# Substitutions in an antibody Fv against an Exiguobacterium DUF4440 protein

The target is a DUF4440 domain-containing protein from Exiguobacterium: METINLKQLSDERAALQVKGDLDAMRGIMHDEFRYVDSSGRQFDKETFLDQFVDPASVQWITQETVTFDETVAGEIALVQLLLEERFILGTNAYEGRFWVLHVYVKQEDTWLWQGGQSTMIHEV

The starting Fv, with heavy (HC) and light (LC) chains each numbered sequentially: VH: EVQLVESGGGLVQPGGSLKLSCAASGFRKFVLLLHWVRQASGKGLEWVGRILYKEKSEATAYAASMRGRLTISRDDSKNTAFLQMNSLKSDDTAMYYCVINISPFLKQWGQGTLVTVSS VL: DIVMTQSPLSLSVTPGEPASISCRSSQSLLYSRGNYFVEWYLQKPGQSPQPLIYLYFIRYSGVPDRFSGSGSGTDFTLKIIRVEAEDAGTYYCMQSVEEPNTFGQGTRLEIK

Structure prediction before any mutation:
Amino acid sequence: METINLKQLSDERAALQVKGDLDAMRGIMHDEFRYVDSSGRQFDKETFLDQFVDPASVQWITQETVTFDETVAGEIALVQLLLEERFILGTNAYEGRFWVLHVYVKQEDTWLWQGGQSTMIHEV
Amino acid sequence: EVQLVESGGGLVQPGGSLKLSCAASGFRKFVLLLHWVRQASGKGLEWVGRILYKEKSEATAYAASMRGRLTISRDDSKNTAFLQMNSLKSDDTAMYYCVINISPFLKQWGQGTLVTVSS
Amino acid sequence: DIVMTQSPLSLSVTPGEPASISCRSSQSLLYSRGNYFVEWYLQKPGQSPQPLIYLYFIRYSGVPDRFSGSGSGTDFTLKIIRVEAEDAGTYYCMQSVEEPNTFGQGTRLEIK
Repeated sequence: METINLKQLSDERAALQVKGDLDAMRGIMHDEFRYVDSSGRQFDKETFLDQFVDPASVQWITQETVTFDETVAGEIALVQLLLEERFILGTNAYEGRFWVLHVYVKQEDTWLWQGGQSTMIHEV
Repeated sequence: EVQLVESGGGLVQPGGSLKLSCAASGFRKFVLLLHWVRQASGKGLEWVGRILYKEKSEATAYAASMRGRLTISRDDSKNTAFLQMNSLKSDDTAMYYCVINISPFLKQWGQGTLVTVSS
Repeated sequence: DIVMTQSPLSLSVTPGEPASISCRSSQSLLYSRGNYFVEWYLQKPGQSPQPLIYLYFIRYSGVPDRFSGSGSGTDFTLKIIRVEAEDAGTYYCMQSVEEPNTFGQGTRLEIK
């Protein structure tokens, strides 16, 4: 049985997001994708792509994985990340660190990004 | 602790020049985006311009009222931004602030530096 | 440039009573689905502006929960449920959808 490298898949996800590659990102996302952002707003696959990937809505500068932890249970994987993000929304630039939980599911020997939730870290 | 300190204000004659500084301390990384905002005595707030670090380059933008008379620059080794003002007029008299976002929920303004343009 | 118009320009409030300040823009402040880039500030005499609200309704860190923001499209409101003496000053709204970022003309809040 071949073991998927979830770290590599997670890094590819981040790189696609920074690149703003809508088609490639859509290809790694499950059709029933769900996400909750750090302000509590809910997104499905297409609304997530529209708001967090499309260069018309967000300009990513960097997205770095500071820590990576995984738990695999059969065909479901939980990935906990500490992400350091720098991005531009409108005329606002943001730099922040986020605790992030992502869910991946295995479908027909392919792992797809099923969704997640982000929590912003308050810098004191 | 994060701090922004403006300096370089003072009294100058019409047609003169001043260079303002905004020194940032307490940051772990260089500042991505810095705005200058001004306020004449007893008046509202006016955006003056900004400097953005983007992909190892710097991009500036300026308010139309100040176009051609301002240059915003930065020295990332000192985490300091500058506002060079030339051809100053009496209606440029104002308190000048620098402003940054430290995070999406925390914004920092400096205390301001006063520029007075008077004969 | 987007024009931000505040009303009222001045108001006087008894401590413990509510206050409400309106801000209207000359065009929609919708940046993306559900994102209106409106900010609110309080400037006390002799001080720099203090951030209160971003994304039209989210409080900046450390801002008391008696402050709340609401609105959509071109119409936005800052509310103070129970005004305290320390709330006196001038309130500004600002749009950060496009450059130049523009501020409302200010609303002076006085405590009776």

All structures and binding outcomes here are computed predictions, not measurements.

## 1. HC phenylalanine 30 to tryptophan

HC Phe30, in CDR-H1, only grazes target Arg86 and Glu95. The substitution is predicted to improve binding, and this variant becomes the working design.

Tryptophan itself just brushes Glu95, so the benefit may be indirect. HC Lys29 trades a salt bridge with target Glu64 for one with Glu95, and HC Asn101 settles against target Tyr94.

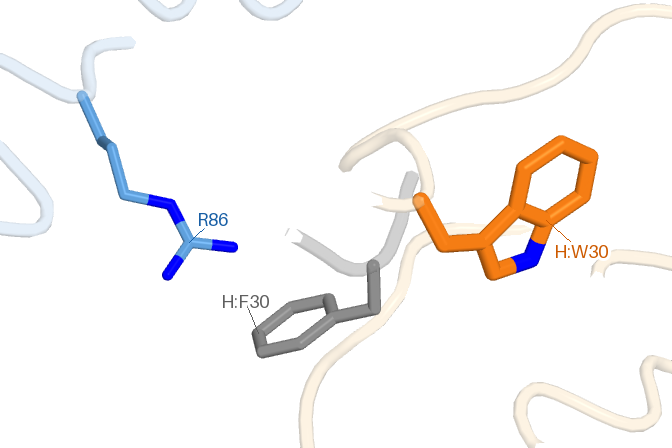
HC phenylalanine 30 to tryptophan near target Arg86, with the old side chain gray, the new one orange and the target blue. Throughout, dashed lines are the polar contacts of just the one model drawn; the text counts only contacts that most of the models share.

## 2. LC phenylalanine 37 to asparagine

LC Phe37, in CDR-L1, rests against target Leu89 and Gly90. By the model, the variant is less likely to bind, so phenylalanine stays.

Asparagine hardly reaches either residue, and the new HC Lys29 salt bridge disappears. A short polar amide is probably poor cover for this nonpolar patch.

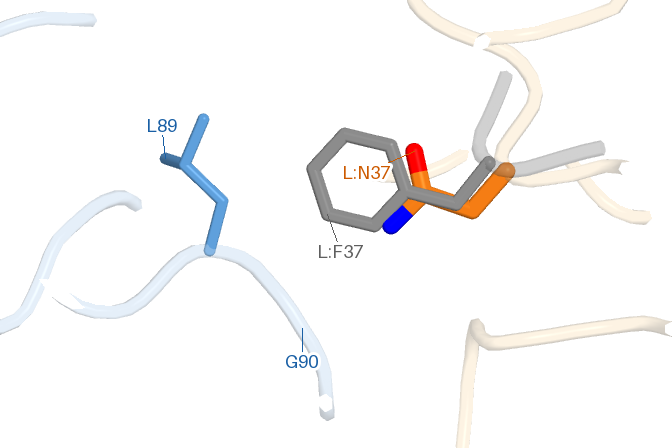
LC phenylalanine 37 to asparagine, with target Leu89 and Gly90.

## 3. LC tyrosine 31 to lysine and serine 96 to glycine

LC Tyr31 lies against target Ser57 and Gly90, while LC Ser96, in CDR-L3, hydrogen-bonds through its backbone to target Thr91. Predicted binding is about unchanged, and neither substitution is kept.

Glycine preserves those backbone bonds, which need no side chain. Lysine merely skims target Ala56, and LC Glu39 loses its bond to target Asn92. The contacts don't explain why these losses are tolerated.

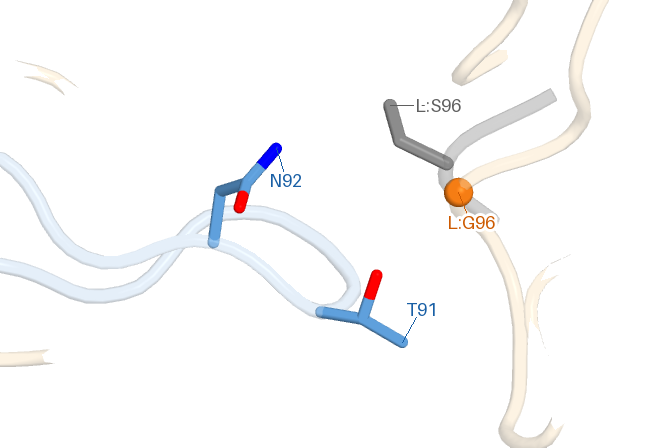
LC serine 96 to glycine, with target Thr91 and Asn92.

## 4. HC leucine 32 to isoleucine

HC Leu32, in CDR-H1, sits on target strand residues Arg86 and Ala93. Isoleucine is predicted to destabilize the complex and is dropped.

It touches the same pair, but HC Lys29 loses its bridge to target Glu95. Branching closer to the backbone may nudge the loop.

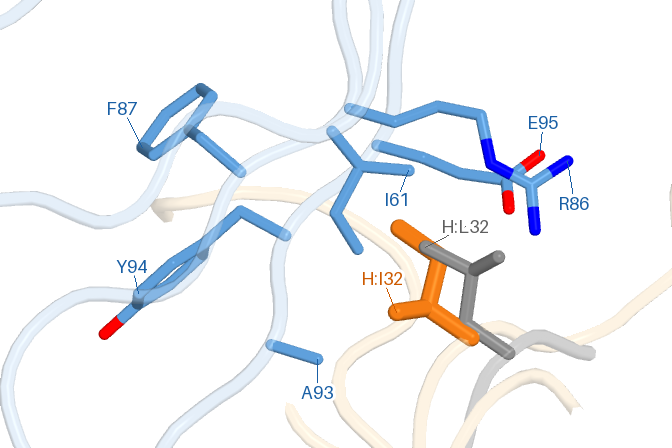
HC leucine 32 to isoleucine, with target residues including Arg86, Ala93 and Glu95.

## 5. LC arginine 33 to serine

The backbone of LC Arg33, in CDR-L1, hydrogen-bonds to Gln51 in a target helix. The substitution is predicted to impair binding, leaving the working design as it is.

Serine bonds to target Asp50, but the Fv shifts and loses HC contacts with target Asn92, Glu95 and Val124. Those losses plausibly outweigh the new bond.

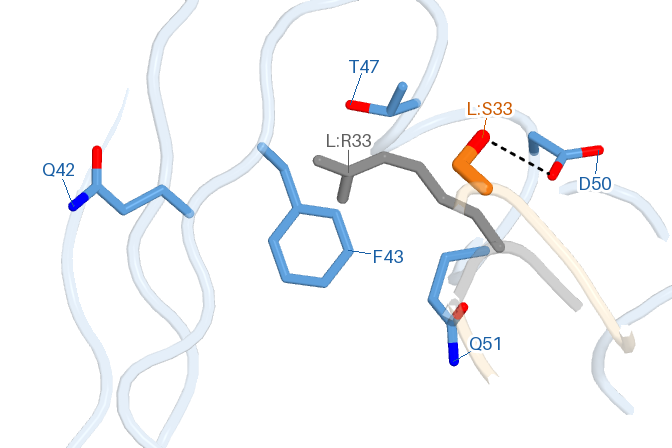
LC arginine 33 to serine, near target Thr47, Asp50 and Gln51.

## 6. LC serine 32 to glycine and phenylalanine 37 to methionine

LC Ser32 touches target Ser57, and LC Phe37 covers target Leu89 and Gly90. Together the substitutions are predicted to stabilize the complex, and both carry forward.

Methionine keeps the Leu89 packing that asparagine gave up, while glycine makes little contact. LC Tyr31 regains Leu89, and the LC Gly34 backbone bonds to target Gln51. Added flexibility may seat the loop better, though neither substitution can be credited alone.

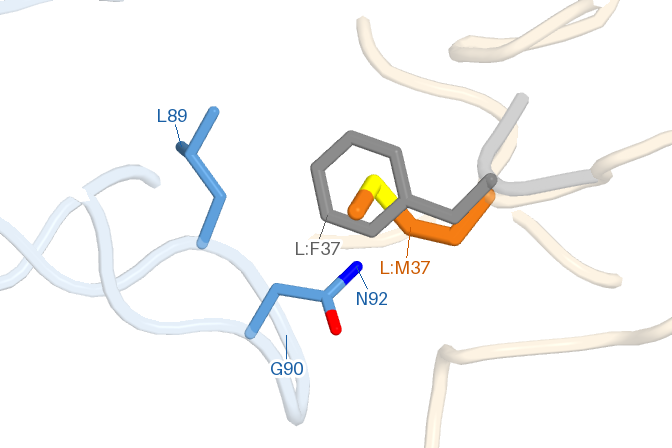
LC phenylalanine 37 to methionine, with target Leu89, Gly90 and Asn92.

## 7. HC asparagine 101 to serine

HC Asn101, in CDR-H3, leans on target Tyr94. The model finds this variant about as likely to bind, and asparagine stays.

Serine gives up Tyr94 and only grazes target Ala93, suggesting that this packing contributes little here.

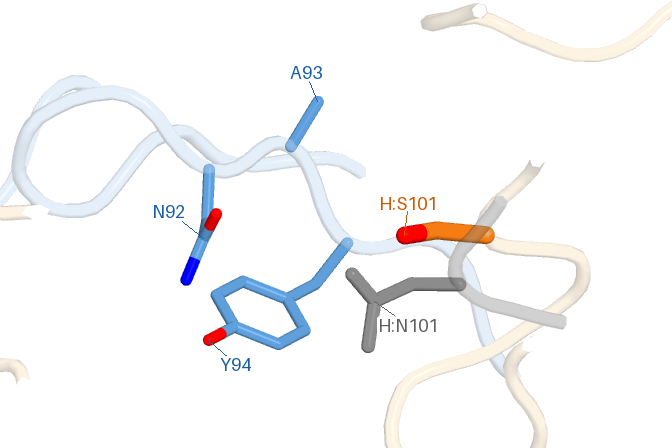
HC asparagine 101 to serine, with target Asn92, Ala93 and Tyr94.

## 8. HC phenylalanine 105 to aspartate

HC Phe105, also in CDR-H3, contacts target Met120 and His122. Aspartate is predicted to improve binding and joins the working design.

It still touches Met120 and now hydrogen-bonds to His122. A carboxylate probably suits the polar histidine better than a phenyl ring does.

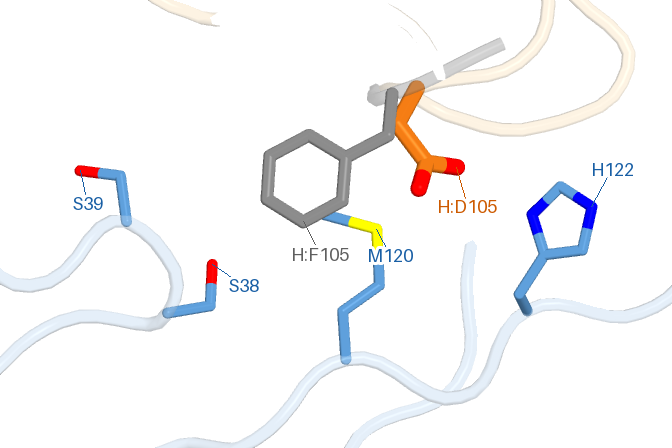
HC phenylalanine 105 to aspartate, near target Met120 and His122.

## 9. HC leucine 52 to methionine

HC Leu52, in CDR-H2, scarcely reaches target Ala93. The predicted stability of the complex holds steady, so leucine remains.

The longer methionine does settle against Ala93, but contact with so small a side chain apparently adds little.

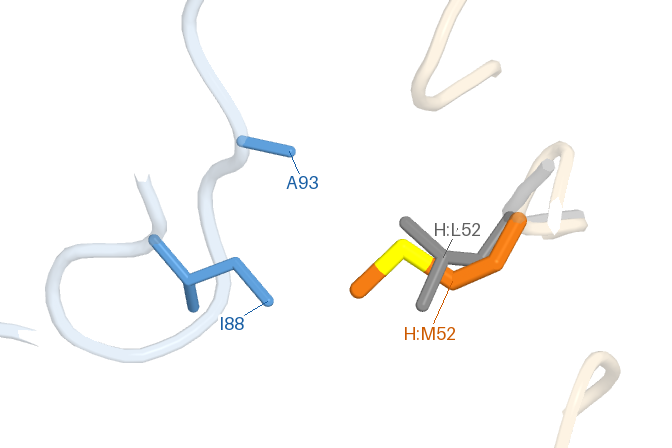
HC leucine 52 to methionine, with target Ile88 and Ala93.

## 10. HC histidine 35 to glutamine and LC arginine 33 to serine

HC His35 lightly touches target Thr91 and Asn92. LC Arg33 by now forms salt bridges with target Asp50 and Asp54, plus a backbone bond to Ser57. This variant is more likely to bind, by the model, and becomes the working design.

Serine keeps the Ser57 bond and hydrogen-bonds to target Gln51 and the Asp50 backbone. Glutamine only brushes Asn92, but HC Asn101 gains a bond to that residue. The same serine was unfavorable in variant 5, so the difference may come from glutamine or from the intervening substitutions, especially those in CDR-L1.

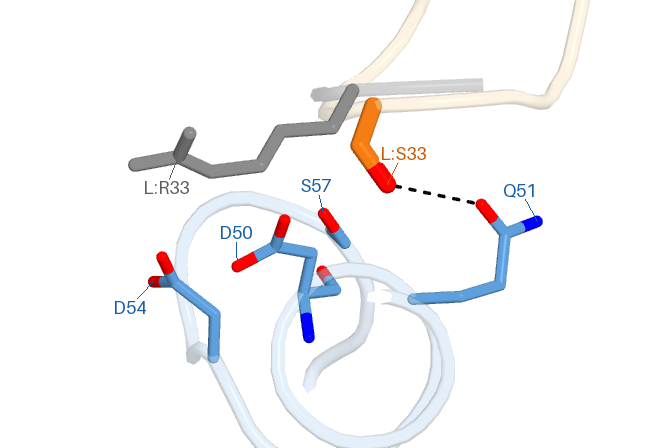
LC arginine 33 to serine, with target Asp50, Gln51, Asp54 and Ser57.

## 11. HC proline 104 to phenylalanine and LC asparagine 35 to phenylalanine

HC Pro104 nestles among target Phe87, Tyr94 and Met120. LC Asn35 hydrogen-bonds to target Arg41 and Gln51 and touches Leu89. The pair is predicted to destabilize the complex and is discarded.

Both rings keep those neighbors, and HC Phe104 adds a backbone bond to target Glu95, but the asparagine's hydrogen bonds vanish. Their loss, or that of proline's rigidity, could be responsible.

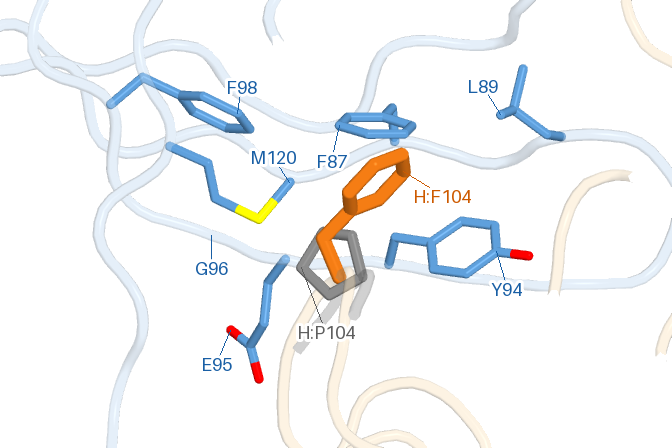
HC proline 104 to phenylalanine, near target Phe87, Tyr94 and Met120.

## 12. HC lysine 29 to arginine and asparagine 101 to leucine

HC Lys29 forms salt bridges with target Glu84 and Glu95 but sits near the like-charged Arg86. HC Asn101 bonds to target Asn92 and touches Tyr94. Predicted binding stays level, and the pair is not adopted.

Arginine loses the bridges, while leucine lies against Asn92 and Tyr94. Reduced repulsion and nonpolar packing may offset the missing polar contacts.

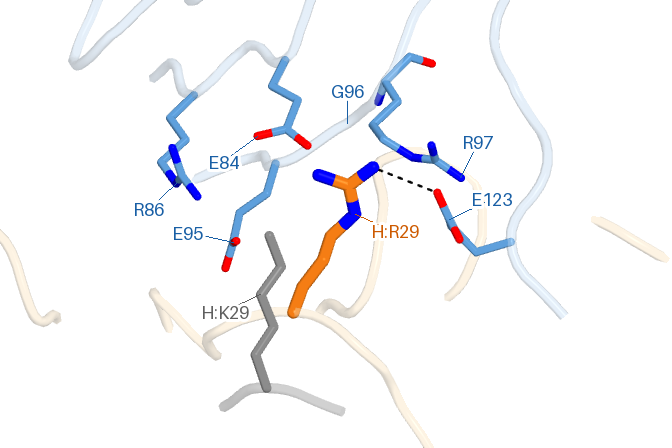
HC lysine 29 to arginine, near target Glu84, Arg86 and Glu95.

## 13. HC asparagine 101 to serine and LC phenylalanine 57 to tyrosine

HC Asn101 engages target Asn92 and Tyr94, and LC Phe57, in CDR-L2, rests on target Ser39 and Arg41. The combination is predicted to impair binding and is set aside.

Serine loses both of its predecessor's contacts. Tyrosine keeps Arg41 and hydrogen-bonds to Ser39. Serine was neutral in variant 7, which casts suspicion on tyrosine, although there was no Asn92 bond to lose then.

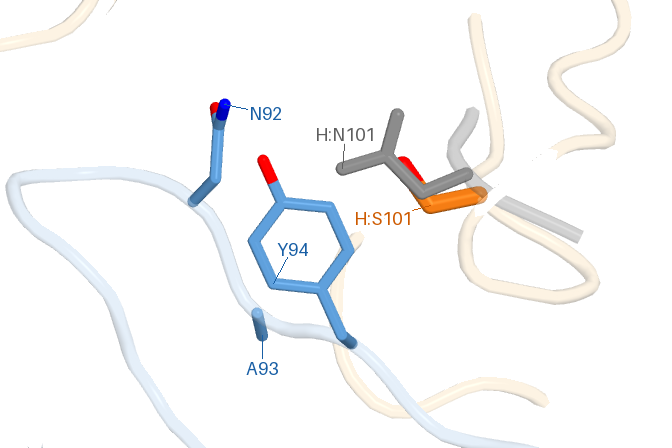
HC asparagine 101 to serine, beside target Asn92, Ala93 and Tyr94.

## 14. HC tyrosine 53 to phenylalanine

HC Tyr53, in CDR-H2, contacts target Ile61. Removing its hydroxyl leaves modelled binding about the same, and tyrosine is retained.

Phenylalanine finds no lasting contact, but HC Lys54 takes over at Ile61, perhaps compensating.

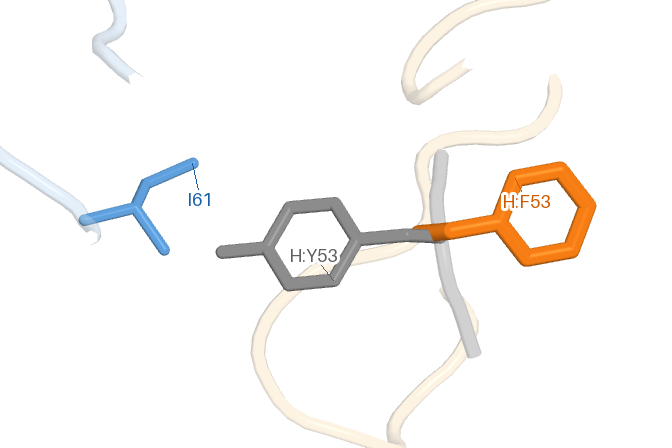
HC tyrosine 53 to phenylalanine, with target Ile61.

## 15. HC tyrosine 53 to phenylalanine and LC phenylalanine 57 to tyrosine

HC Tyr53 touches target Ile61, and LC Phe57 covers target Ser39 and Arg41. The model makes this variant less likely to bind, so the working design stands.

The new phenylalanine only skims target Arg86, and the new tyrosine only skims Arg41. Because the HC substitution was neutral alone, LC Tyr57 is the likelier cause. Its hydroxyl may fit poorly here even when, as in variant 13, it finds a partner.

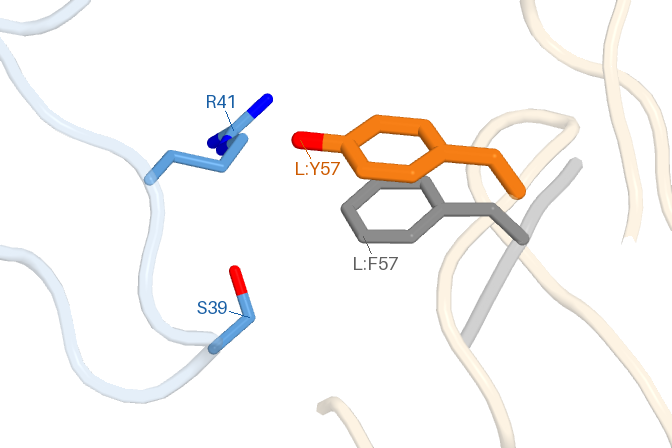
LC phenylalanine 57 to tyrosine, with target Ser39 and Arg41.

## 16. LC tyrosine 31 to phenylalanine and glycine 32 to isoleucine

LC Tyr31 lies across target Ser57, Leu89 and Gly90, while LC Gly32 grazes target Ala56 and Ser57. The pair is predicted to destabilize the complex severely and is rejected.

Phenylalanine keeps the ring contacts and isoleucine presses on Ser57, but LC Ser33 loses its bonds to target Asp50 and Gln51. Replacing glycine with a bulky, branched residue may distort the loop, though neither substitution is tested alone.

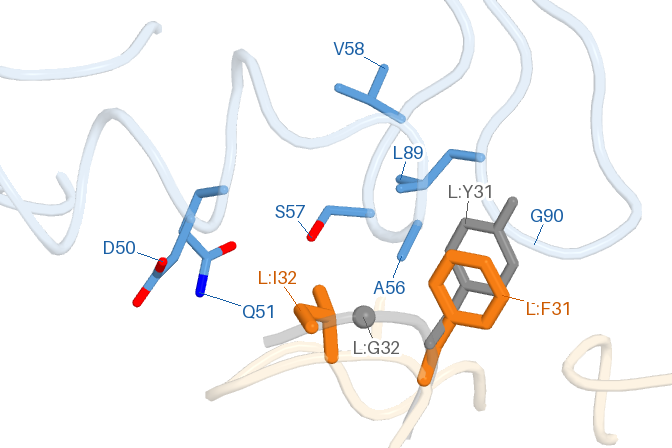
LC tyrosine 31 to phenylalanine and glycine 32 to isoleucine, near target Asp50, Gln51, Ser57 and Leu89.

## What the predictions favor

The best design is variant 10, predicted to bind far better than the start. Its substituted residues are HC Trp30, Gln35 and Asp105, and LC Gly32, Ser33 and Met37.

Its sequence: VH: EVQLVESGGGLVQPGGSLKLSCAASGFRKWVLLLQWVRQASGKGLEWVGRILYKEKSEATAYAASMRGRLTISRDDSKNTAFLQMNSLKSDDTAMYYCVINISPDLKQWGQGTLVTVSS VL: DIVMTQSPLSLSVTPGEPASISCRSSQSLLYGSGNYMVEWYLQKPGQSPQPLIYLYFIRYSGVPDRFSGSGSGTDFTLKIIRVEAEDAGTYYCMQSVEEPNTFGQGTRLEIK

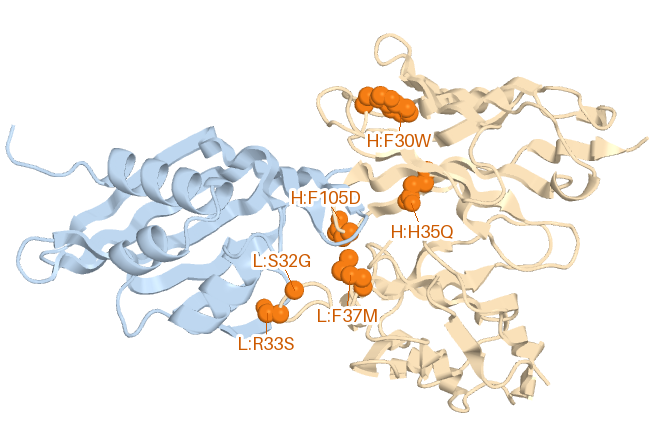
The final complex, with the target pale blue, the binder pale orange and the substituted side chains as orange spheres.

The modelled interface centers on target Arg86 through Glu95. The predictions favor nonpolar cover here: LC Met37 and the LC Tyr31 ring on target Leu89, HC Leu32 on target Ala93, and HC Pro104 against target Phe87 and Tyr94. The target's Thr91 and Asn92 take hydrogen bonds, notably from LC Ser96.

Around that center, polar partners are favored: LC Ser33 and Asn35 facing target Asp50, Gln51 and Arg41, and HC Asp105 facing target His122. Tryptophan at HC 30 seems to help indirectly. Glycine at LC 32 and serine at LC 33 are supported only in combination with other substitutions. HC 52, 53 and 101 tolerate some change without predicted gain.

The predictions argue against asparagine at LC 37, isoleucine at HC 32 and probably tyrosine at LC 57. On the evidence of paired substitutions only, they also disfavor added bulk at HC 104, LC 35 and especially LC 32.